# Mutating a minibinder against phosphopantetheine adenylyltransferase

A phenylalanine stands at the centre of this site on phosphopantetheine adenylyltransferase from Bacteroidota, offering its backbone to a partner strand and its ring to hydrophobic side chains.

Target sequence: MKIAVFPGSFDPITKGHEDIVRRALPLFDKIIVALGTNSTKSYYFSEEERLSFLKASFADDPKVEIDRFPQLTVDYCKEKGADFILRGLRNSNDFNYEVSIAMLNRDLGDGLETIFLLTAPEYSYYSSTVVREILKGNGDGALFVPDNCQQLLRDAQAKR

Starting minibinder, 64 residues: MSFAEWALEELEKIVAEEGLPGYRSSYVTDDDVLVISFKGTPEEAAKLVAFILKLEEEWLKKQQ

All structures and outcomes here were computed, and none was checked by experiment.

That phenylalanine is target Phe116. In the starting model, the binder's second strand ran alongside it, with Leu34, Ile36 and Phe38 making backbone hydrogen bonds to target Leu118, Phe116 and Thr114. The binder's second helix covered target Leu89, Arg90, Tyr97 and Ile101, and its first helix met target Leu118 through Pro121. Each step mutated the incumbent, the best design up to that point.

## Step 1: p.Phe3Tyr and p.Ser37Arg

Together, p.Phe3Tyr and p.Ser37Arg gave a predicted gain, and both were kept. In the first helix, Tyr3 stayed against target Thr119 through Pro121 but left Leu118, which binder Ile36 picked up. On the pairing strand, Arg37 replaced serine's hydrogen bond to target Glu113 with a salt bridge and reached Ile115. Charge pairing plausibly helped, though neither mutation was tested alone.

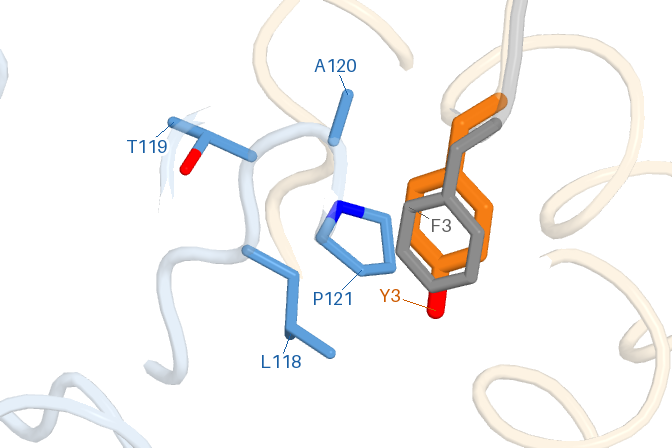
The p.Phe3Tyr mutation beside target Leu118 through Pro121, with the old side chain gray, the new one orange and target residues blue. Here and below, any dashes link polar atoms that lie close in one sampled model; the description keeps to bonds found in a majority of the models.

## Step 2: p.Tyr3Ser and p.Leu60Tyr

With p.Tyr3Ser and p.Leu60Tyr, computed binding went down, and the incumbent stayed. Ser3 lost the ring's packing against target Thr119 through Pro121, while Tyr60, late in the second helix, touched target Pro121 as leucine had. Binder Glu56 also lost a salt bridge to target Arg90. Serine may be too small to cover this loop, but either mutation could have contributed.

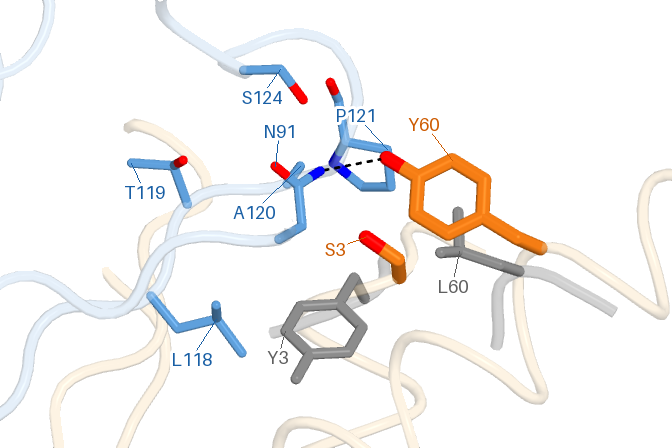
The p.Tyr3Ser and p.Leu60Tyr mutations near target Asn91, Leu118 through Pro121, and Ser124.

## Step 3: p.Tyr3His and p.Phe38Lys

Combining p.Tyr3His with p.Phe38Lys brought a large predicted loss, and neither was kept. The variant could not be placed reliably on the target, so its contacts are unknown. Binder Phe38 had rested against target Phe116, where a charged lysine would probably be costly, although the histidine's share cannot be separated.

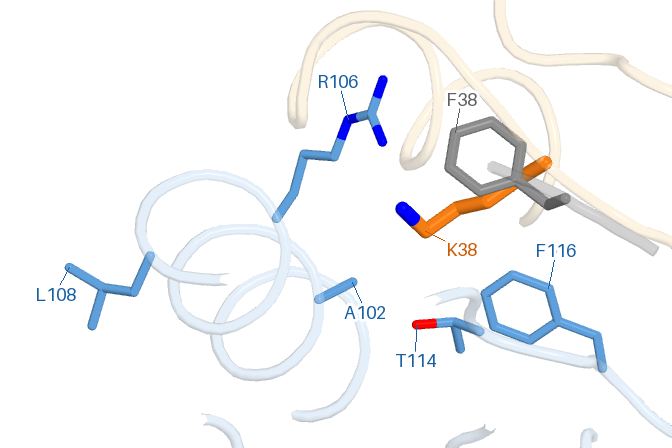
The p.Phe38Lys mutation with target Leu108, Thr114 and Phe116.

## Step 4: p.Leu34Glu and p.Thr41Ser

After p.Leu34Glu and p.Thr41Ser, the modelled interface deteriorated sharply, and the pair was dropped. Again no dependable arrangement emerged. Binder Leu34 had paired through its backbone with target Leu118, whereas the loop residue Thr41 had only grazed target Leu108. A charge at position 34 may have disturbed the hydrophobic surroundings of the pairing strand.

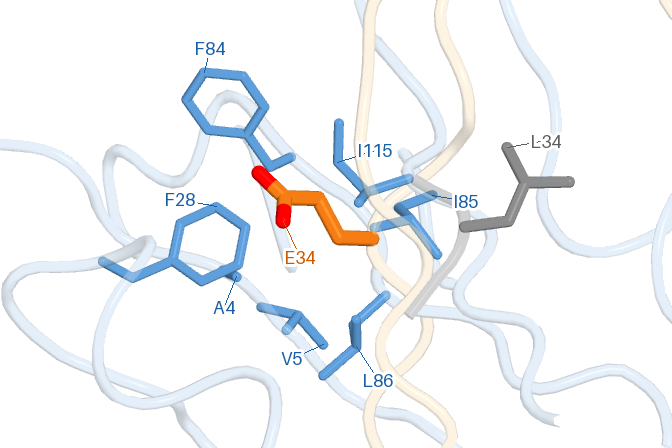
The p.Leu34Glu variant laid onto the earlier design's pose, with target Phe28, Phe84, Leu86 and Ile115.

## Step 5: p.Ala4Ile and p.Ala46Asp

After p.Ala4Ile and p.Ala46Asp, the modelled interface improved, and both joined the incumbent. In the first helix, Ala4 had made no lasting contact, but Ile4 reached target Leu118, Thr119 and Ala120. In the second helix, Asp46 gave up alanine's contact with target Ile101 and had no stable partner in this model. The added hydrophobic packing is a plausible cause, but it was not isolated.

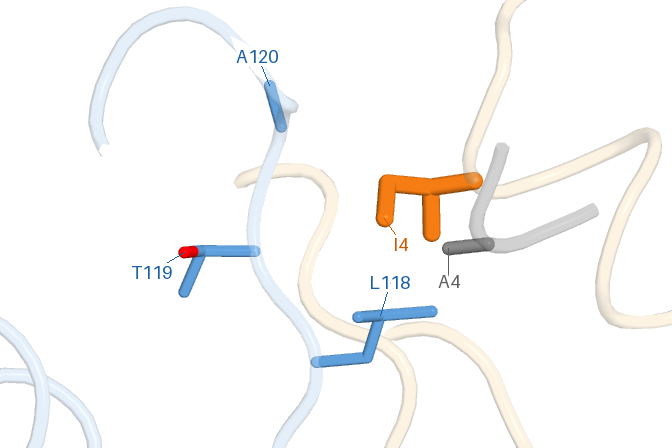
The p.Ala4Ile mutation beside target Leu118, Thr119 and Ala120.

## Step 6: p.Ile36Met and p.Arg37Phe

The strand mutations p.Ile36Met and p.Arg37Phe sent computed binding far down and were discarded. Met36 kept the backbone bond to target Phe116 and added packing on Leu89 and Phe116. Phe37 still lay against target Glu113 and Ile115 but could form no salt bridge. The missing charge may have mattered, as may the loss of binder Val49's contact with target Leu89.

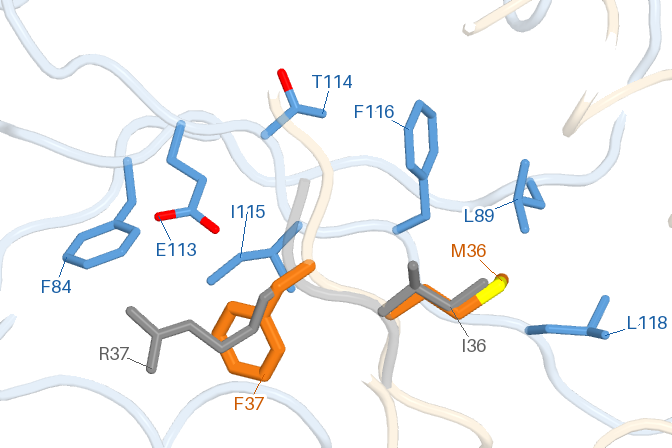
The p.Ile36Met and p.Arg37Phe mutations among target Leu89, Glu113, Ile115 and Phe116.

## Step 7: p.Leu34Phe and p.Pro42Lys

Introducing p.Leu34Phe and p.Pro42Lys caused a large predicted loss, leaving the incumbent in place. Phe34 preserved leucine's backbone bond and packing with target Leu118. At the start of the second helix, Pro42 had nestled against target Ser100, Met103 and Leu104, and Lys42 held none of them. Proline's compact ring may suit that spot, though binder Ile4, Asp31 and Val33 also lost contacts.

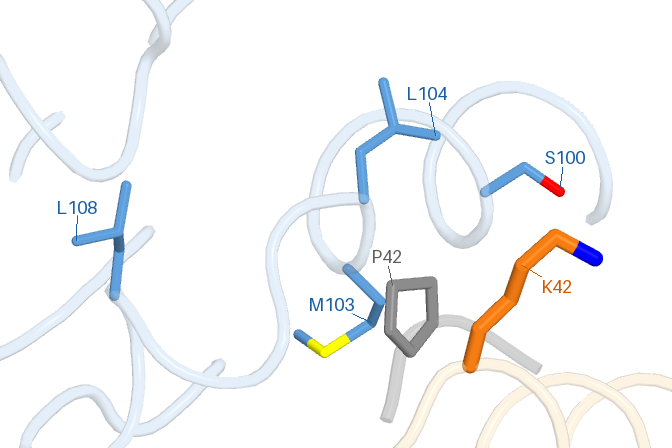
The p.Pro42Lys mutation near target Ser100, Met103, Leu104 and Leu108.

## Step 8: p.Ala7Ile

With p.Ala7Ile alone, computed binding went up, and the mutation was carried forward. Alanine in the first helix had scarcely reached target Leu118, while isoleucine packed against it, probably filling spare room with hydrophobic surface. Binder Leu53 and Leu60 gained contacts with target Leu89 and Pro121, respectively, although binder Ile52 left target Leu118.

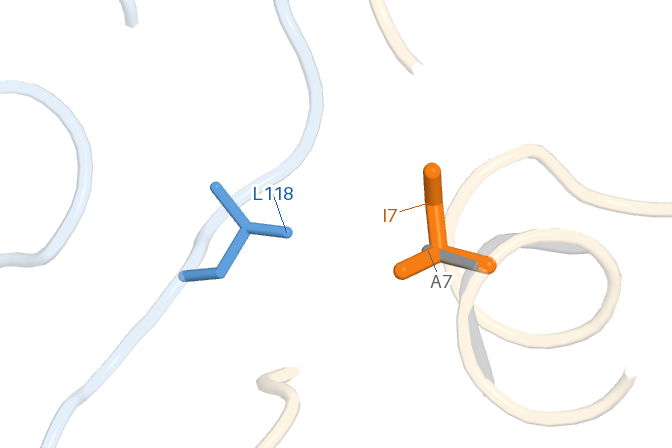
The p.Ala7Ile mutation beside target Leu118.

## Step 9: p.Arg37Met

The p.Arg37Met mutation produced a predicted loss and was not retained. Methionine kept arginine's packing against target Glu113 and Ile115 but lacked the salt bridge. With no other contacts changing, the result suggests that positive charge beside the target's glutamate contributed something a long neutral chain could not.

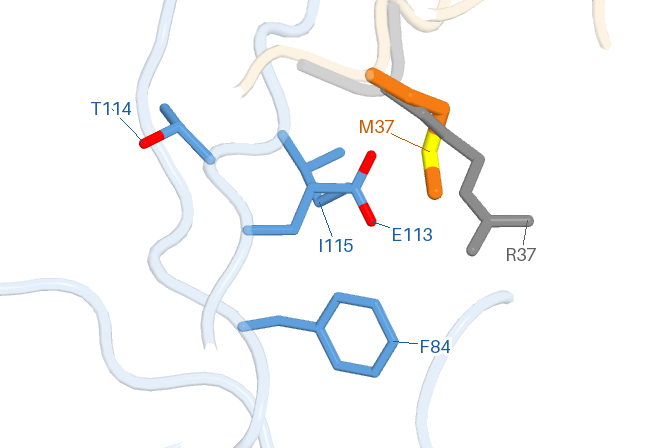
The p.Arg37Met mutation with target Phe84 and Glu113 through Ile115.

## Step 10: p.Val35Met

Under p.Val35Met, the modelled interface deteriorated, so valine stayed. Methionine maintained the contact with target Leu27 and added Leu117, and binder Tyr3 and Glu56 gained contacts too. These changes do not explain the result. One possibility is that β-branched valine supports the strand better than flexible methionine does.

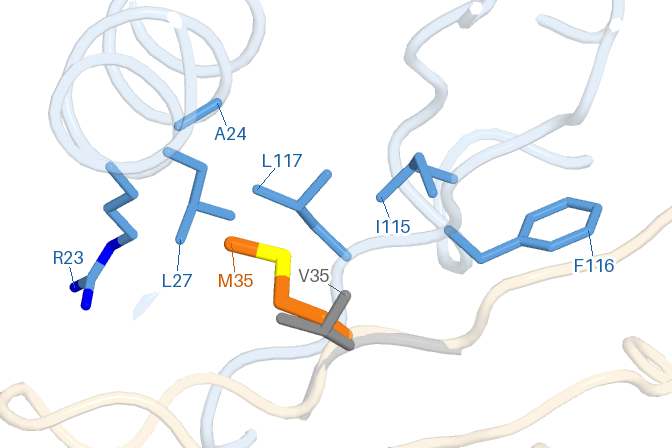
The p.Val35Met mutation among target Arg23, Leu27, Ile115 and Leu117.

## Step 11: p.Glu56Thr

On its own, p.Glu56Thr drove computed binding steeply down and was rejected. From the second helix, Glu56 had formed a salt bridge with target Arg90, whereas the shorter, neutral threonine found no consistent partner. Binder Leu53 also lost target Leu89. Glutamate's reach and negative charge seem to have secured this part of the helix.

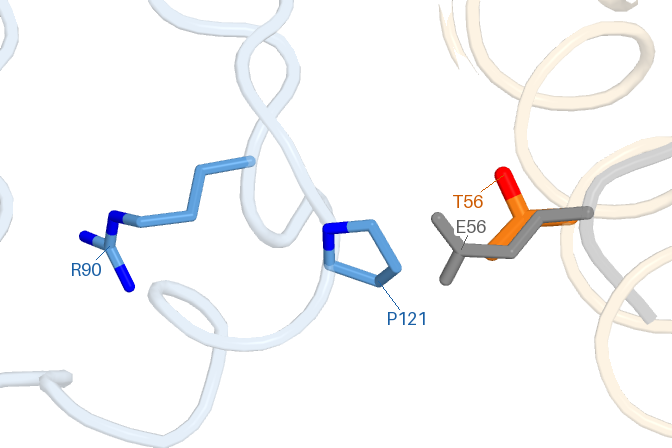
The p.Glu56Thr mutation near target Arg90 and Pro121.

## Step 12: p.Phe38Leu and p.Lys39Glu

Pairing p.Phe38Leu with p.Lys39Glu led to a large predicted loss, and the incumbent stood. Leu38 retained the backbone bond to target Thr114 and the contact with Phe116 but no longer packed against Thr114. In the following loop, Glu39 exchanged lysine's packing on target Gly111 for a hydrogen bond to its backbone. Binder Val35 lost target Leu27. The missing ring, the reversed charge or both could be responsible.

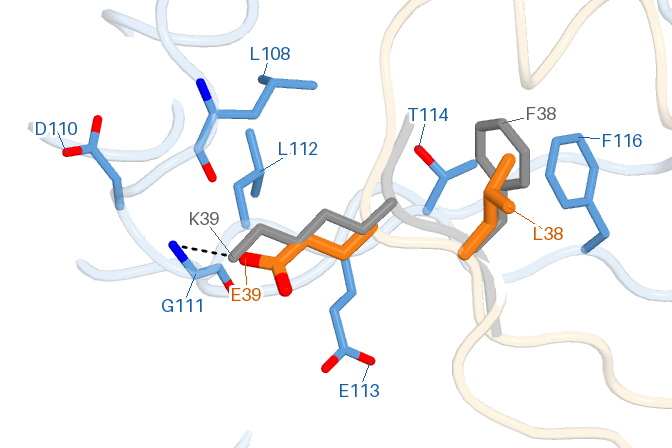
The p.Phe38Leu and p.Lys39Glu mutations with target Asp110 through Thr114, and Phe116.

## Step 13: p.Val33Ile and p.Glu56Ile

With p.Val33Ile and p.Glu56Ile, the modelled interface deteriorated greatly, and both were set aside. On the strand, Ile33 touched target Arg23, Leu117 and Thr119 just as valine had, though binder Asp31 lost its salt bridge to target Arg23. Ile56 traded the bridge to target Arg90 for packing on Leu118. The outcome is consistent with step 11 and says little about isoleucine at position 33.

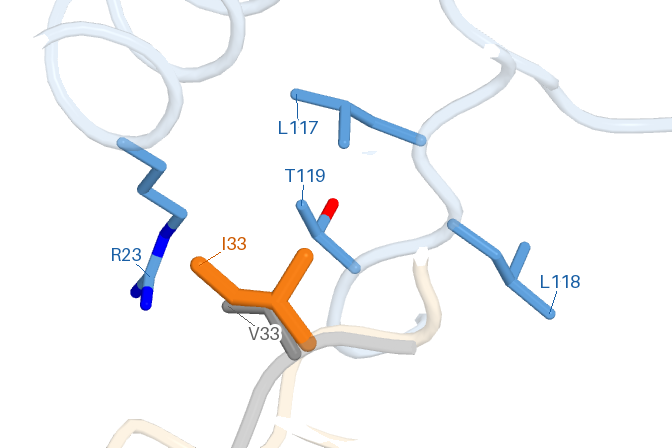
The p.Val33Ile mutation beside target Arg23 and Leu117 through Thr119.

## Step 14: p.Thr41Phe

The p.Thr41Phe mutation left computed binding about level and was not adopted. Threonine had only brushed target Asn105 and Leu108, and phenylalanine settled against nothing on the target. This loop position apparently lay too near the rim for added bulk to count.

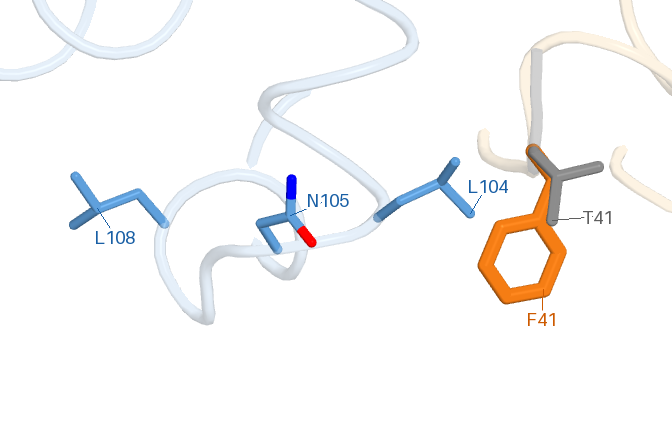
The p.Thr41Phe mutation near target Leu104, Asn105 and Leu108.

## Step 15: p.Ile36Met and p.Phe38Ser

For p.Ile36Met with p.Phe38Ser, the predicted loss was large, and neither went forward. Both residues kept their backbone bonds and touched target Phe116, but position 38 stopped packing against target Thr114. Binder Ile7 lost target Leu118, and binder Leu48 lost target Phe116. Removing the ring may have loosened the hydrophobic cluster, although Met36 had also featured in the large loss of step 6.

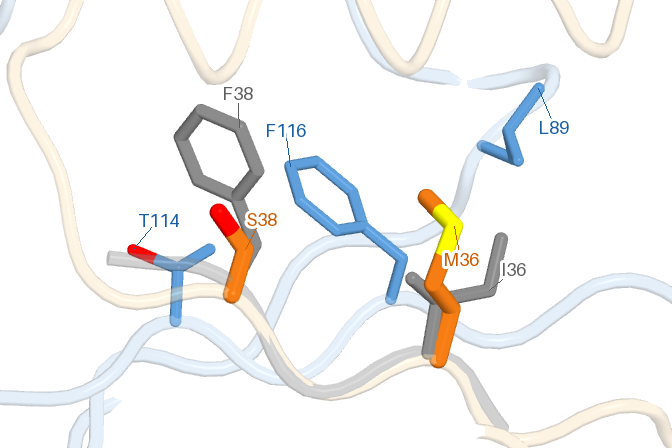
The p.Ile36Met and p.Phe38Ser mutations with target Leu89, Thr114 and Phe116.

## Step 16: p.Thr41Gln

After p.Thr41Gln, the modelled interface was about as good as before, and threonine remained. In place of threonine's glancing contacts, glutamine packed against target Arg106 and formed a hydrogen bond with it. An exposed bond like this may gain little over the bonds that both groups would make with water.

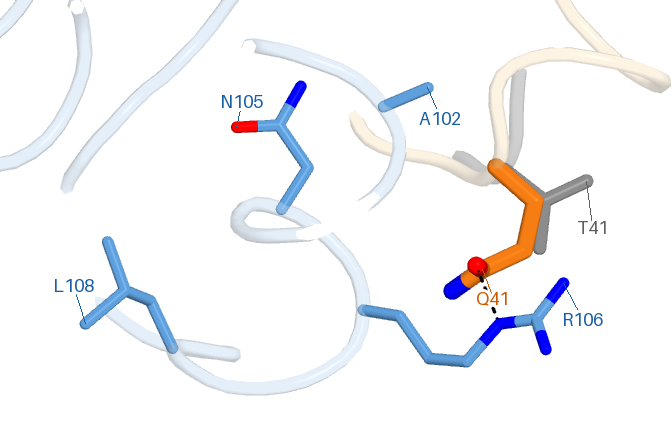
The p.Thr41Gln mutation near target Ala102, Asn105, Arg106 and Leu108.

## Step 17: p.Arg37Val and p.Glu56Arg

When p.Arg37Val and p.Glu56Arg were combined, computed binding went down sharply, and the incumbent held. Val37 touched target Ile115 but lost Glu113. Arg56 bonded to the backbone of target Arg90 and touched Asn91, putting a like charge where a salt bridge had been. Binder Asp31's bridge to target Arg23 also disappeared. Lost charge complementarity is a likely explanation, in line with steps 9 and 11.

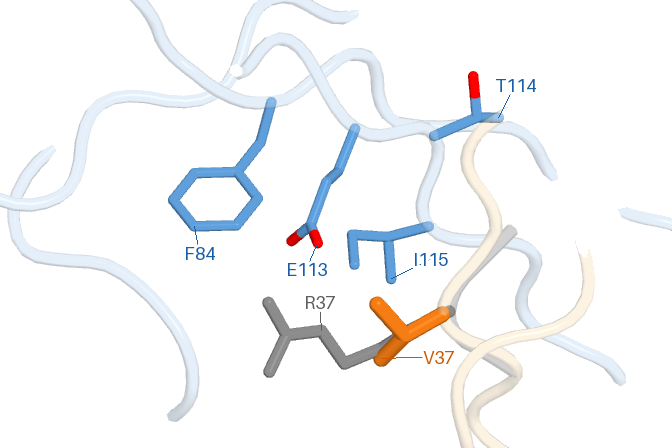
The p.Arg37Val mutation with target Phe84 and Glu113 through Ile115.

## Step 18: p.Arg37Lys and p.Thr41Ser

Together, p.Arg37Lys and p.Thr41Ser yielded no clear predicted change and were not taken up. Lys37 packed against target Ile115 without arginine's salt bridge to Glu113, and Ser41 merely skimmed target Asp107. Unless the mutations offset each other, a positive charge near target Glu113 may be enough without a fixed bridge. The tolerance of Ser41 also points to Glu34 as the likelier problem in step 4.

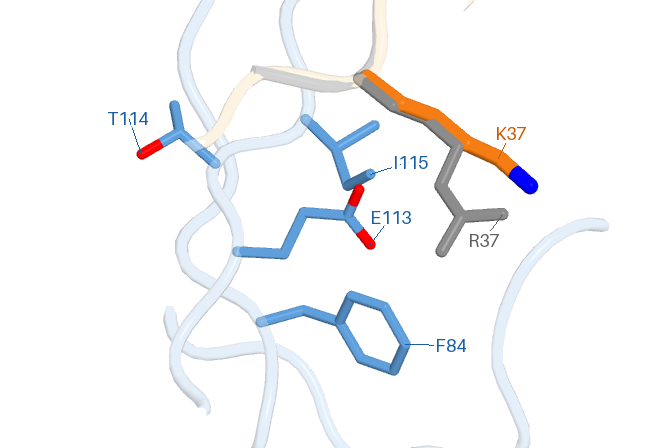
The p.Arg37Lys mutation beside target Phe84 and Glu113 through Ile115.

## Step 19: p.Ile4Asn and p.Asp46Arg

The combination of p.Ile4Asn and p.Asp46Arg incurred a large predicted loss and was dropped. Asn4 replaced packing on target Leu118 and Thr119 with a hydrogen bond to the Leu118 backbone, and binder Tyr3 and Ile7 lost contacts nearby. Asp46 had by now acquired a hydrogen bond to target Tyr97, which Arg46 exchanged for packing on target Ile101. Either a loosened first helix or the lost tyrosine bond could account for the result.

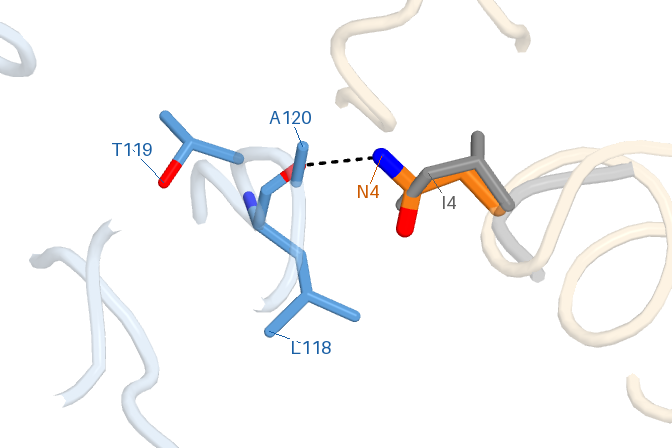
The p.Ile4Asn mutation beside target Leu118, Thr119 and Ala120, with the old binder laid onto the new pose.

## The design with p.Phe3Tyr, p.Ala4Ile, p.Ala7Ile, p.Ser37Arg and p.Ala46Asp

The incumbent from step 8 was the best design overall. It carried the mutations of steps 1, 5 and 8, had a confidently modelled interface, and showed a large predicted gain over the start.

Final sequence: MSYIEWILEELEKIVAEEGLPGYRSSYVTDDDVLVIRFKGTPEEADKLVAFILKLEEEWLKKQQ

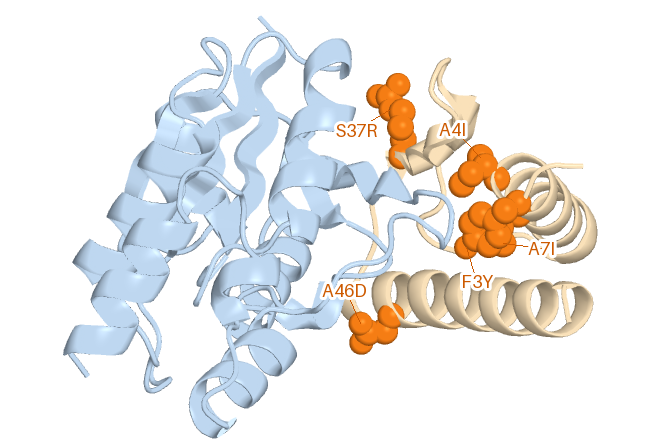
The whole final complex, with the target pale blue, the binder pale orange and side chains that differ from the start as orange spheres.

## What the predictions favor on this target

The predictions favored a binder strand paired with target Thr114, Phe116 and Leu118 through binder Phe38, Ile36 and Leu34. Backbone pairing alone was insufficient, since several much poorer variants retained it. Hydrophobic residues at 34 and 36 and an aromatic ring at 38 remain the supported choices, as does Pro42, although each was changed only alongside another mutation. At binder position 35, facing target Leu27, valine did better than methionine.

Hydrophobic coverage around the strand was also favored. Binder Ile7 against target Leu118 was the only gain traced to a single mutation, while Tyr3, Ile4 and Asp46 each arrived in a favorable pair. Binder Leu48, Val49, Ile52 and Leu53 covered target Phe116 and Leu89 but were never varied.

On the flanks, the models preferred complementary charges: glutamate at binder position 56 for target Arg90, and arginine, or probably lysine, at binder position 37 for target Glu113. Binder position 41 tolerated change without benefit. The predictions argue against removing those charges and, less directly, against putting charges at binder positions 34 and 38 or small polar residues at 3 and 4. Extra contacts alone were an unreliable guide to computed binding.